Tuning a minibinder against a DUF5615 protein

The target is a DUF5615 domain-containing protein from Acidobacteriota, possibly just one domain of it: MNIRFQADNDLKFGIVKAVRRREPAIAFASAQEAGLEGISDPDLLDRAASENRILVSHDRRTMLEHFRAHLAAGKSSPGVLIVSQGAPIGLVAEAIVYIWSLADPQELRNQAYYLPSLSRHVFAR

The starting design is a 91-residue minibinder: SREERRNAARVVREILSGPFEEVLKRVENPEDIEKGLKEIEEKLEEGLKKRGVTDPKKIRLYRYYARIFFRLLVAERNEDYKELEKILKEQ

The site includes a helical stretch of the target carrying L91, E94, Y98 and L102, and a segment from P116 to A124. Binder helix 1 lies by target W100, L102, E107 and F123, helix 3 runs past target Y98 and S117 to S119, and helix 4 faces target L91 and E94. Every verdict on binding is a prediction from a modelled interface, so neither structures nor outcomes are measured. All mutations are in the binder, and each mutant is built on and compared with the best design so far.

Does the S17→Q, E85→L, L88→Y mutant enhance binding? S17 in helix 1 touches target A124. In helix 4, E85 rests on target L91 near the like charge of E94, and L88 sits against target E94, Y98 and L118. No, predicted binding falls sharply, and no reliable pose emerges. Tyrosine may be too bulky at position 88, but the three effects cannot be separated.

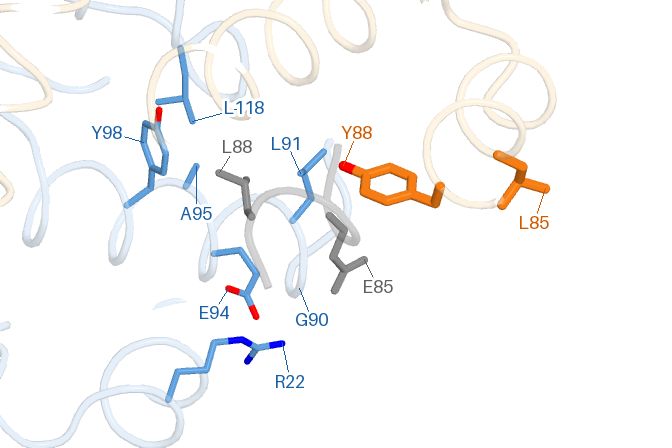
L88→Y and E85→L on the earlier pose near target L91, E94 and Y98, with old side chains gray, new ones orange and target residues blue. Here and below, any dashes link polar atoms that lie close in one sampled model; only those that persist from model to model count as bonds in the text.

Weaker or stronger: the binder with A9→S? A9, in helix 1, only grazes target L102. Much weaker, in the prediction, with no dependable placement on the target. So faint a contact does not explain so large a loss.

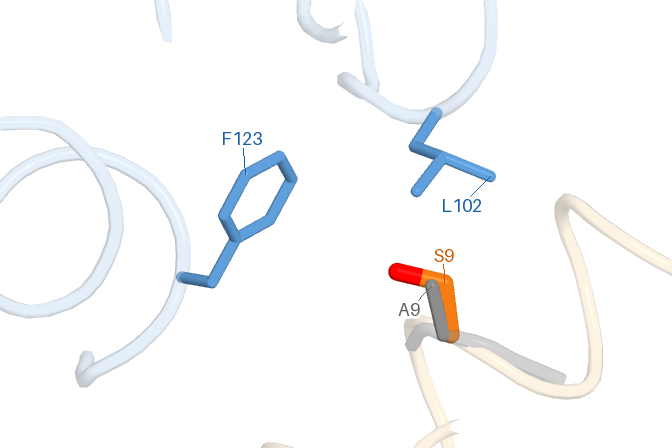
A9→S on the earlier pose, beside target L102 and F123.

Is E85→K a good idea or a bad idea for binding? E85 lies on target L91, close to the negatively charged target E94. A bad idea: predicted binding drops steeply and the pose becomes uncertain. Lysine could in principle pair with that glutamate, so nearby charge alone seems a poor guide here.

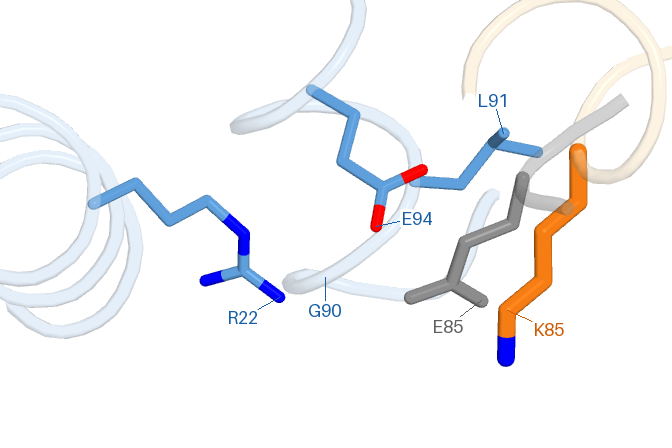
E85→K with target R22, G90, L91 and E94.

Does L84→M enhance binding? L84, in helix 4, makes glancing contact with target L91. Yes, it greatly enhances predicted binding, and this mutant becomes the best design so far. M84 brushes target L91 and P116, while binder E85 gains contact with target G90. Flexible, unbranched methionine may let the helix settle more comfortably, though these light contacts hardly account for the size of the gain.

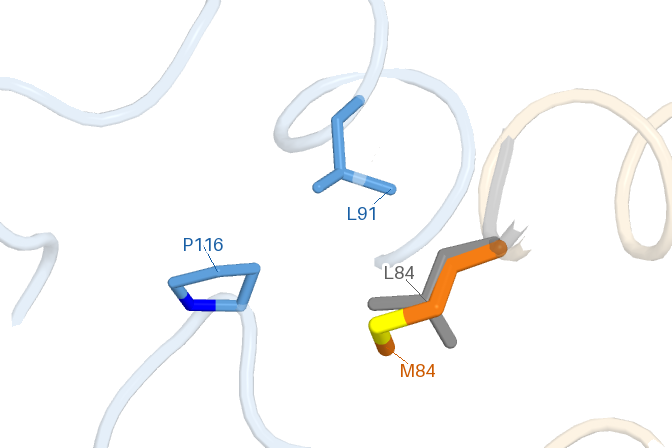
L84→M with target L91 and P116.

Weaker or stronger: the binder with R2→L and A9→S? In this design R2 hydrogen-bonds to target N2 and leans on target W100, while A9 just reaches target L102. Stronger, as modelled, and both mutations are kept. L2 lies against target W100 and S101, and both S9 and binder F69 now press on target L102. Leucine plausibly suits the nonpolar tryptophan ring, but neither mutation is isolated here. A9→S, harmful alone in the starting design, evidently depends on its context.

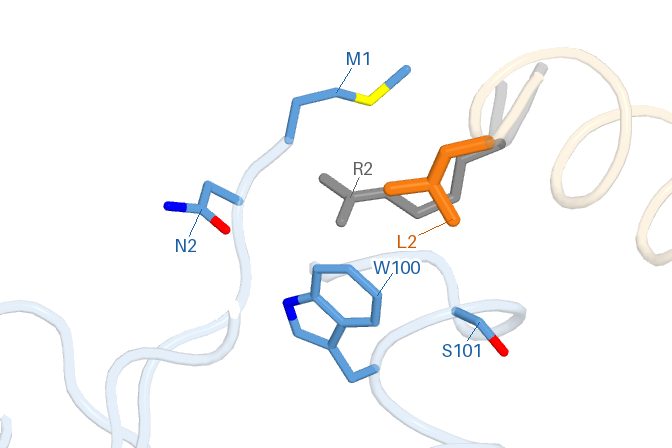
R2→L with target M1, N2, W100 and S101.

How about E85→L: good or bad for binding? E85 now touches target G90 and L91. Bad, as predicted binding drops. L85 contacts target L91 and E94 but loses G90. Placing a nonpolar side chain against the target's carboxylate may cost more than removing the like charge saves.

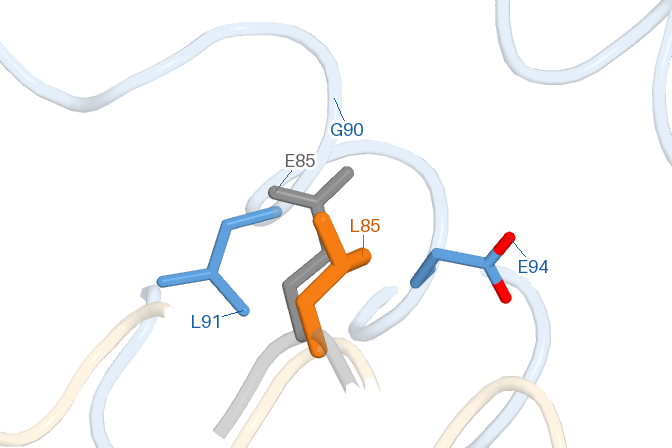
E85→L with target G90, L91 and E94.

Does combining R26→K, E28→K and E85→L enhance binding? R26 in helix 1 and E28 in a loop have no lasting contact with the target, while E85 meets target G90 and L91. No, it reduces predicted binding. Neither lysine engages the target, L85 again lies against target L91 and E94, and binder R13 loses its packing against target H121. E85→L is the likeliest cause, since it is also unfavorable alone.

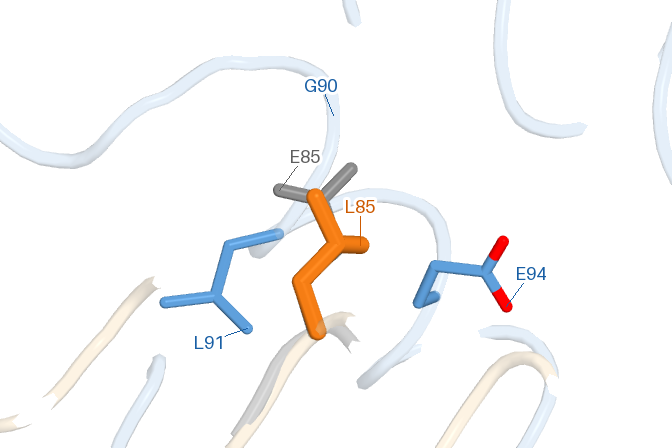
E85→L in this mutant, beside target G90, L91 and E94.

Weaker or stronger: the binder with E28→K, R60→K and I68→Y? None of the old residues, E28 in its loop or R60 and I68 in helix 3, touches the target consistently. Stronger, by prediction, and all three join the best design so far. Y68 rests against target Y98, while the lysines stay out of the interface. Binder R10 gains a salt bridge to target D104, and binder Q91 hydrogen-bonds to target S101 and touches L102, although binder Y81 loses target P88 and P116. The added contact between aromatic rings is a plausible reason, but it is never tested alone.

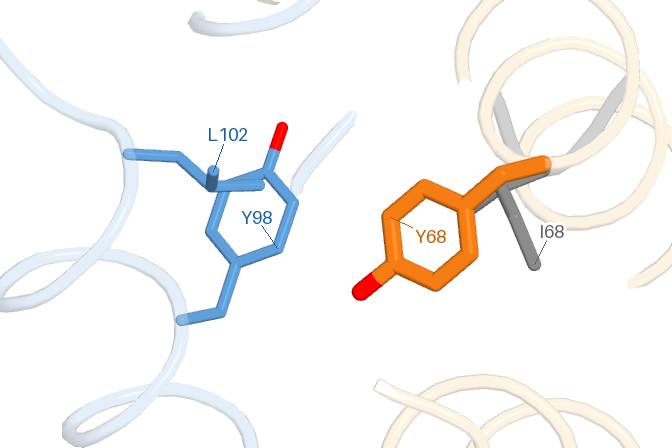
I68→Y with target Y98 and L102.

E76→S: good idea or bad idea for binding? E76, in helix 3, nestles against target S117 and S119, hydrogen-bonding to both and to the backbone of target L118 and S119. A bad idea, with a large predicted loss and no settled pose. A carboxylate can accept several hydrogen bonds at once, and short, neutral serine probably cannot reproduce that network.

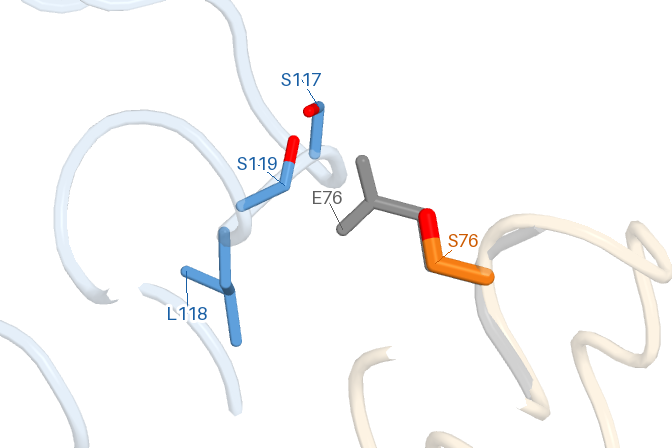
E76→S on the earlier pose, beside target S117, L118 and S119.

Does the L2→R, F69→Q, L73→M mutant enhance binding? L2 touches target W100 and S101. In helix 3, F69 lies among target Y98, L102 and V122, and L73 meets target S119, V122 and F123. No, modelled binding declines, and the binder sits differently. R2 skims target L102, Q69 hydrogen-bonds to the backbone of target S117, and M73 keeps only target S119. The loss of nonpolar packing across the middle of the site probably contributes.

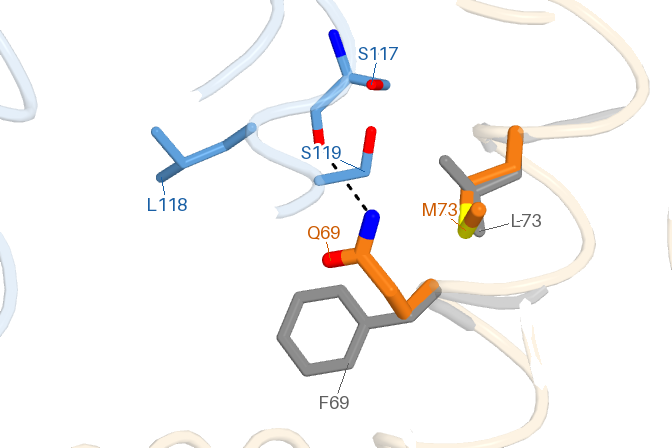
F69→Q and L73→M near target S117 to S119, with the old binder overlaid.

Weaker or stronger: the binder with R5→E and R13→L, both in helix 1? R5 lightly brushes target S101 and L102. R13 forms a salt bridge with target E107, hydrogen-bonds to the backbone of target H121 and A124, and lies along target H121 and V122. Far weaker, the prediction says, and no convincing pose remains. Leucine can make none of arginine's polar contacts, which is a likely cause, though R5→E may share the blame.

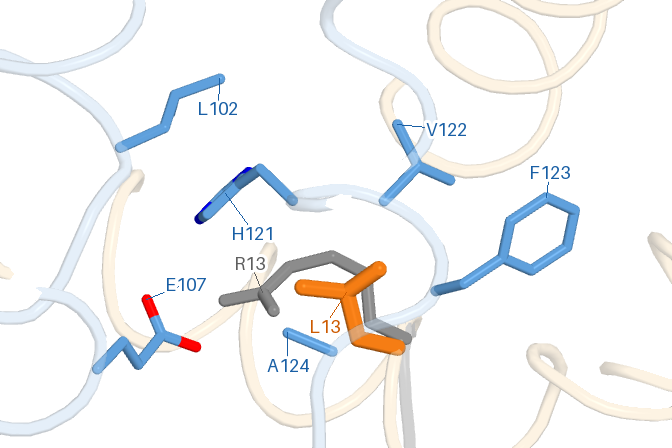
R13→L on the earlier pose, near target E107 and H121 to A124.

Are Y68→M, L73→M and E76→S together a good or bad idea? Y68 touches target Y98, L73 meets target S119, V122 and F123, and E76 bonds to target S117 through S119. Bad: expected affinity falls a long way, and the binder shifts. M68 still reaches target Y98, but M73 only grazes target S119, and S76 touches target S117 without hydrogen bonds. Binder L2 and S9 lose their packing, while R5 and R13 find new contacts. Losing the glutamate's network may be enough, given the result for E76→S alone.

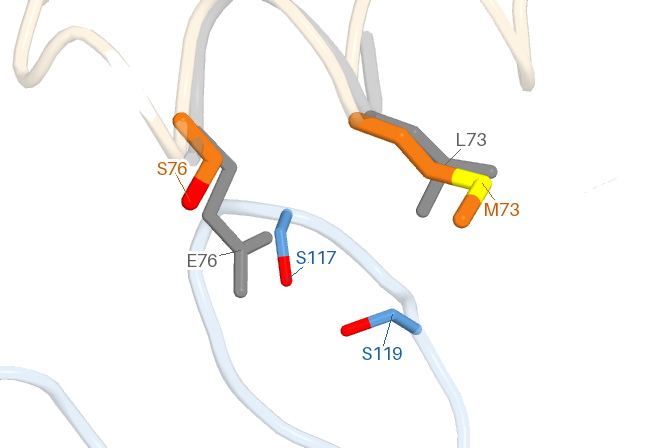
E76→S and L73→M near target S117 and S119, with the old binder overlaid.

Does the R6→Y, E21→D, E76→D mutant enhance binding? In helix 1, R6 hydrogen-bonds to the backbone of target M1, W100 and S101 and rests on L102, while E21 touches target F123. E76 holds target S117 through S119. No, computed binding is greatly reduced, with no trustworthy pose. Tyrosine probably cannot replace arginine as a donor to several backbone carbonyls, but both shortened acids may also matter.

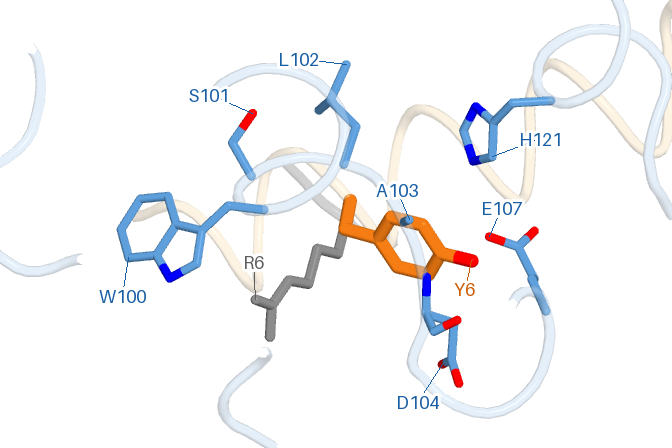
R6→Y on the earlier pose, near target W100, S101 and L102.

Weaker or stronger: the binder with E76→D alone? E76 bonds to the target's S117 and S119 hydroxyls and its L118 and S119 backbone. Weaker, as predicted. D76 keeps those hydrogen bonds but no longer packs against target S119, and binder Y81 regains target P88 and P116. The retained carboxylate may explain why the loss is milder than with serine, while glutamate's extra carbon seems to give the better fit.

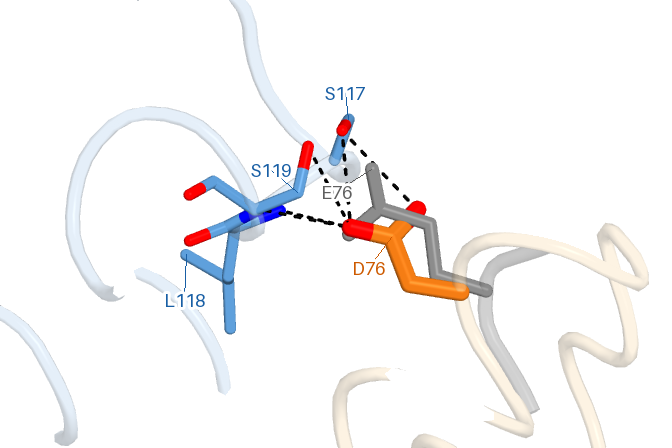
E76→D with target S117, L118 and S119.

What about S9→M with R13→L: good or bad for binding? S9 sits against target L102, and R13 links target E107 with the backbone of target H121 and A124. Bad, with a steep predicted drop and no clear binding position. Methionine might crowd its spot, but both mutants carrying R13→L fare similarly, which points toward the missing arginine without proving it.

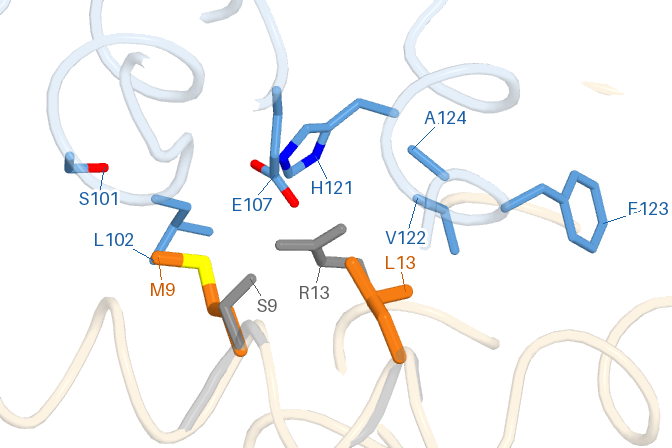
R13→L and S9→M on the earlier pose, near target L102, E107 and H121.

Does the R6→H, R13→W, E85→S mutant enhance binding? R6 bonds to the target backbone at M1, W100 and S101, R13 pairs with target E107, and E85 touches target G90 and L91. No, predicted binding is much poorer, and the binder cannot be placed reliably. The two ring side chains probably lack the flexible reach and steady positive charge of arginine, though no single mutation can be blamed.

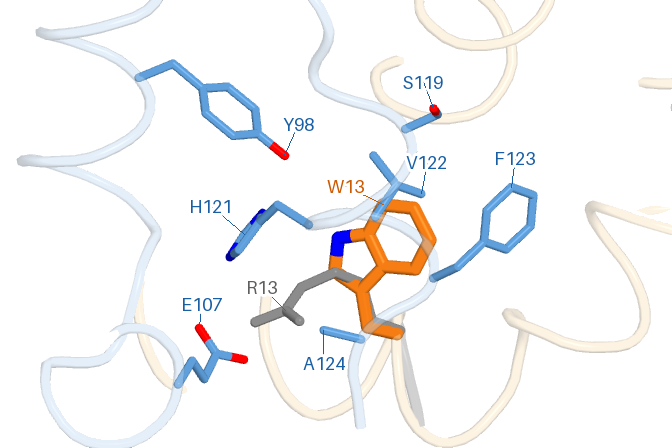
R13→W on the earlier pose, near target E107 and H121 to A124.

Weaker or stronger: the binder with E76→F, K89→W and Q91→N? E76 bonds to target S117 through S119, K89 in helix 4 lies against target E94, and the terminal Q91 bonds to target S101 and touches L102. Much weaker in the model, which docks the binder another way. F76 meets target Y113 and L118, W89 meets target P88 and L91, and N91 hydrogen-bonds to target E94. The new aromatic contacts apparently do not repay the lost hydrogen bonds.

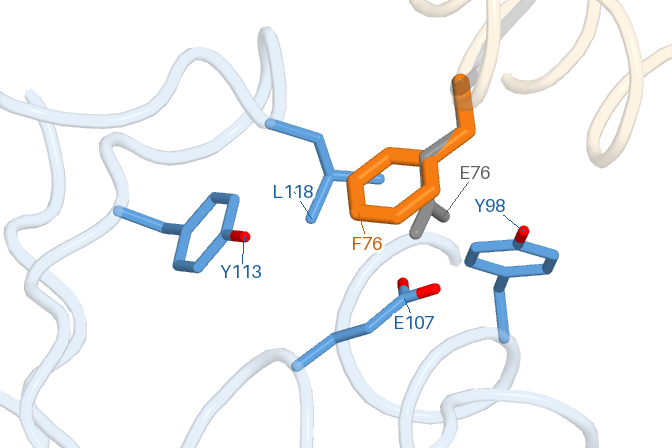
E76→F near target Y113 and L118, with the old binder overlaid.

Is E21→Y a good idea or a bad one for binding? E21 rests against the ring of target F123. A bad one, as predicted affinity falls heavily. Y21 hydrogen-bonds to target S119 instead, and the binder slides: L2 leaves target W100 and S101 for L102, and R6 loses its bond to the target's W100 backbone. Accommodating the larger side chain may pull the far end of helix 1 out of place.

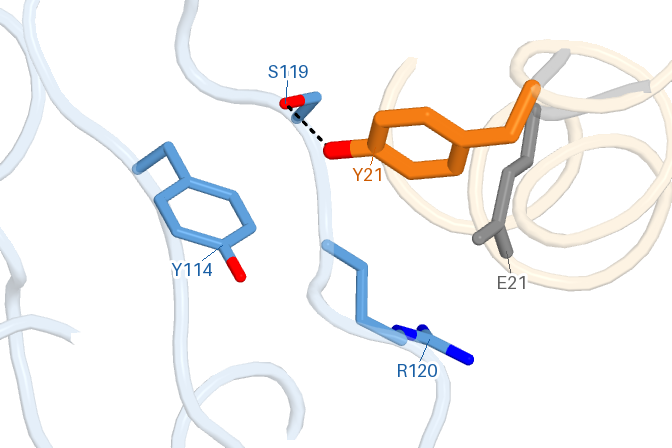
E21→Y near target Y114, S119 and R120, with the old binder overlaid.

Does the R13→N, F69→V, L88→N mutant enhance binding? R13 pairs with target E107, F69 contacts target Y98, L102 and V122, and L88 contacts target E94, Y98 and L118. No, it strongly reduces predicted binding and changes the pose. N13 bonds to the backbone of target L118 and R120, V69 scarcely reaches target S117 and S119, and N88 lies on target L91. The mutations probably remove too much at once, both the salt bridge and packing around target Y98.

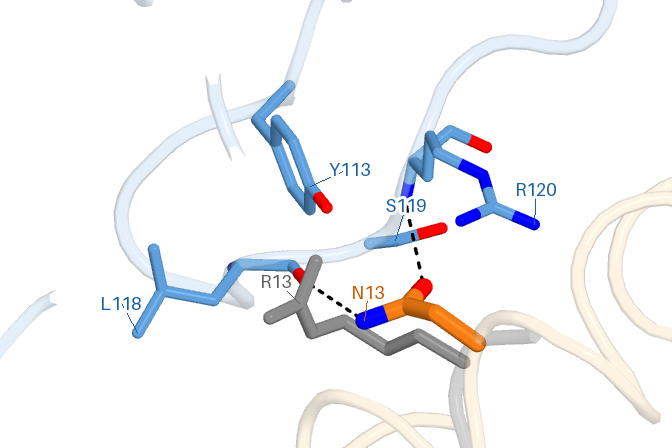
R13→N near target L118, S119 and R120, with the old binder overlaid.

The best design overall carries R2→L, A9→S, E28→K, R60→K, I68→Y and L84→M, and is predicted to bind far better than the start: SLEERRNASRVVREILSGPFEEVLKRVKNPEDIEKGLKEIEEKLEEGLKKRGVTDPKKIKLYRYYARYFFRLLVAERNEDYKEMEKILKEQ

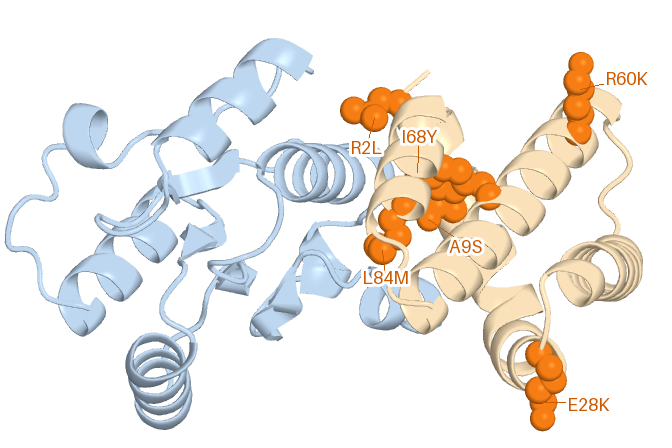
The whole final complex, with the target pale blue, the binder pale orange and side chains that differ from the start as orange spheres.

Against this target, the predictions favor a nonpolar center flanked by long polar side chains. Binder Y65, Y68, F69, L72, L73 and L88 supply aromatic rings and leucines to cover target Y98, L102, L118, V122 and F123. Glutamate at binder position 76, bonding to target S117 through S119, has direct support from single mutations. Arginines at 6 and 13 appear to suit the target backbone and, for R13, target E107, though they are only ever changed alongside other residues. Methionine at 84 is favored on its own, while leucine at 2 and tyrosine at 68 are favored as parts of combinations.

The predictions disfavor shortening binder E76 or removing its carboxylate, putting tyrosine at 21, and replacing E85 with lysine or leucine, despite the nearby target acid. They also go against combinations that remove R6 or R13, or that trade F69 and L88 for smaller or more polar residues. Wherever a mutant gains new contacts by moving the binder out of its established position, predicted binding is weaker.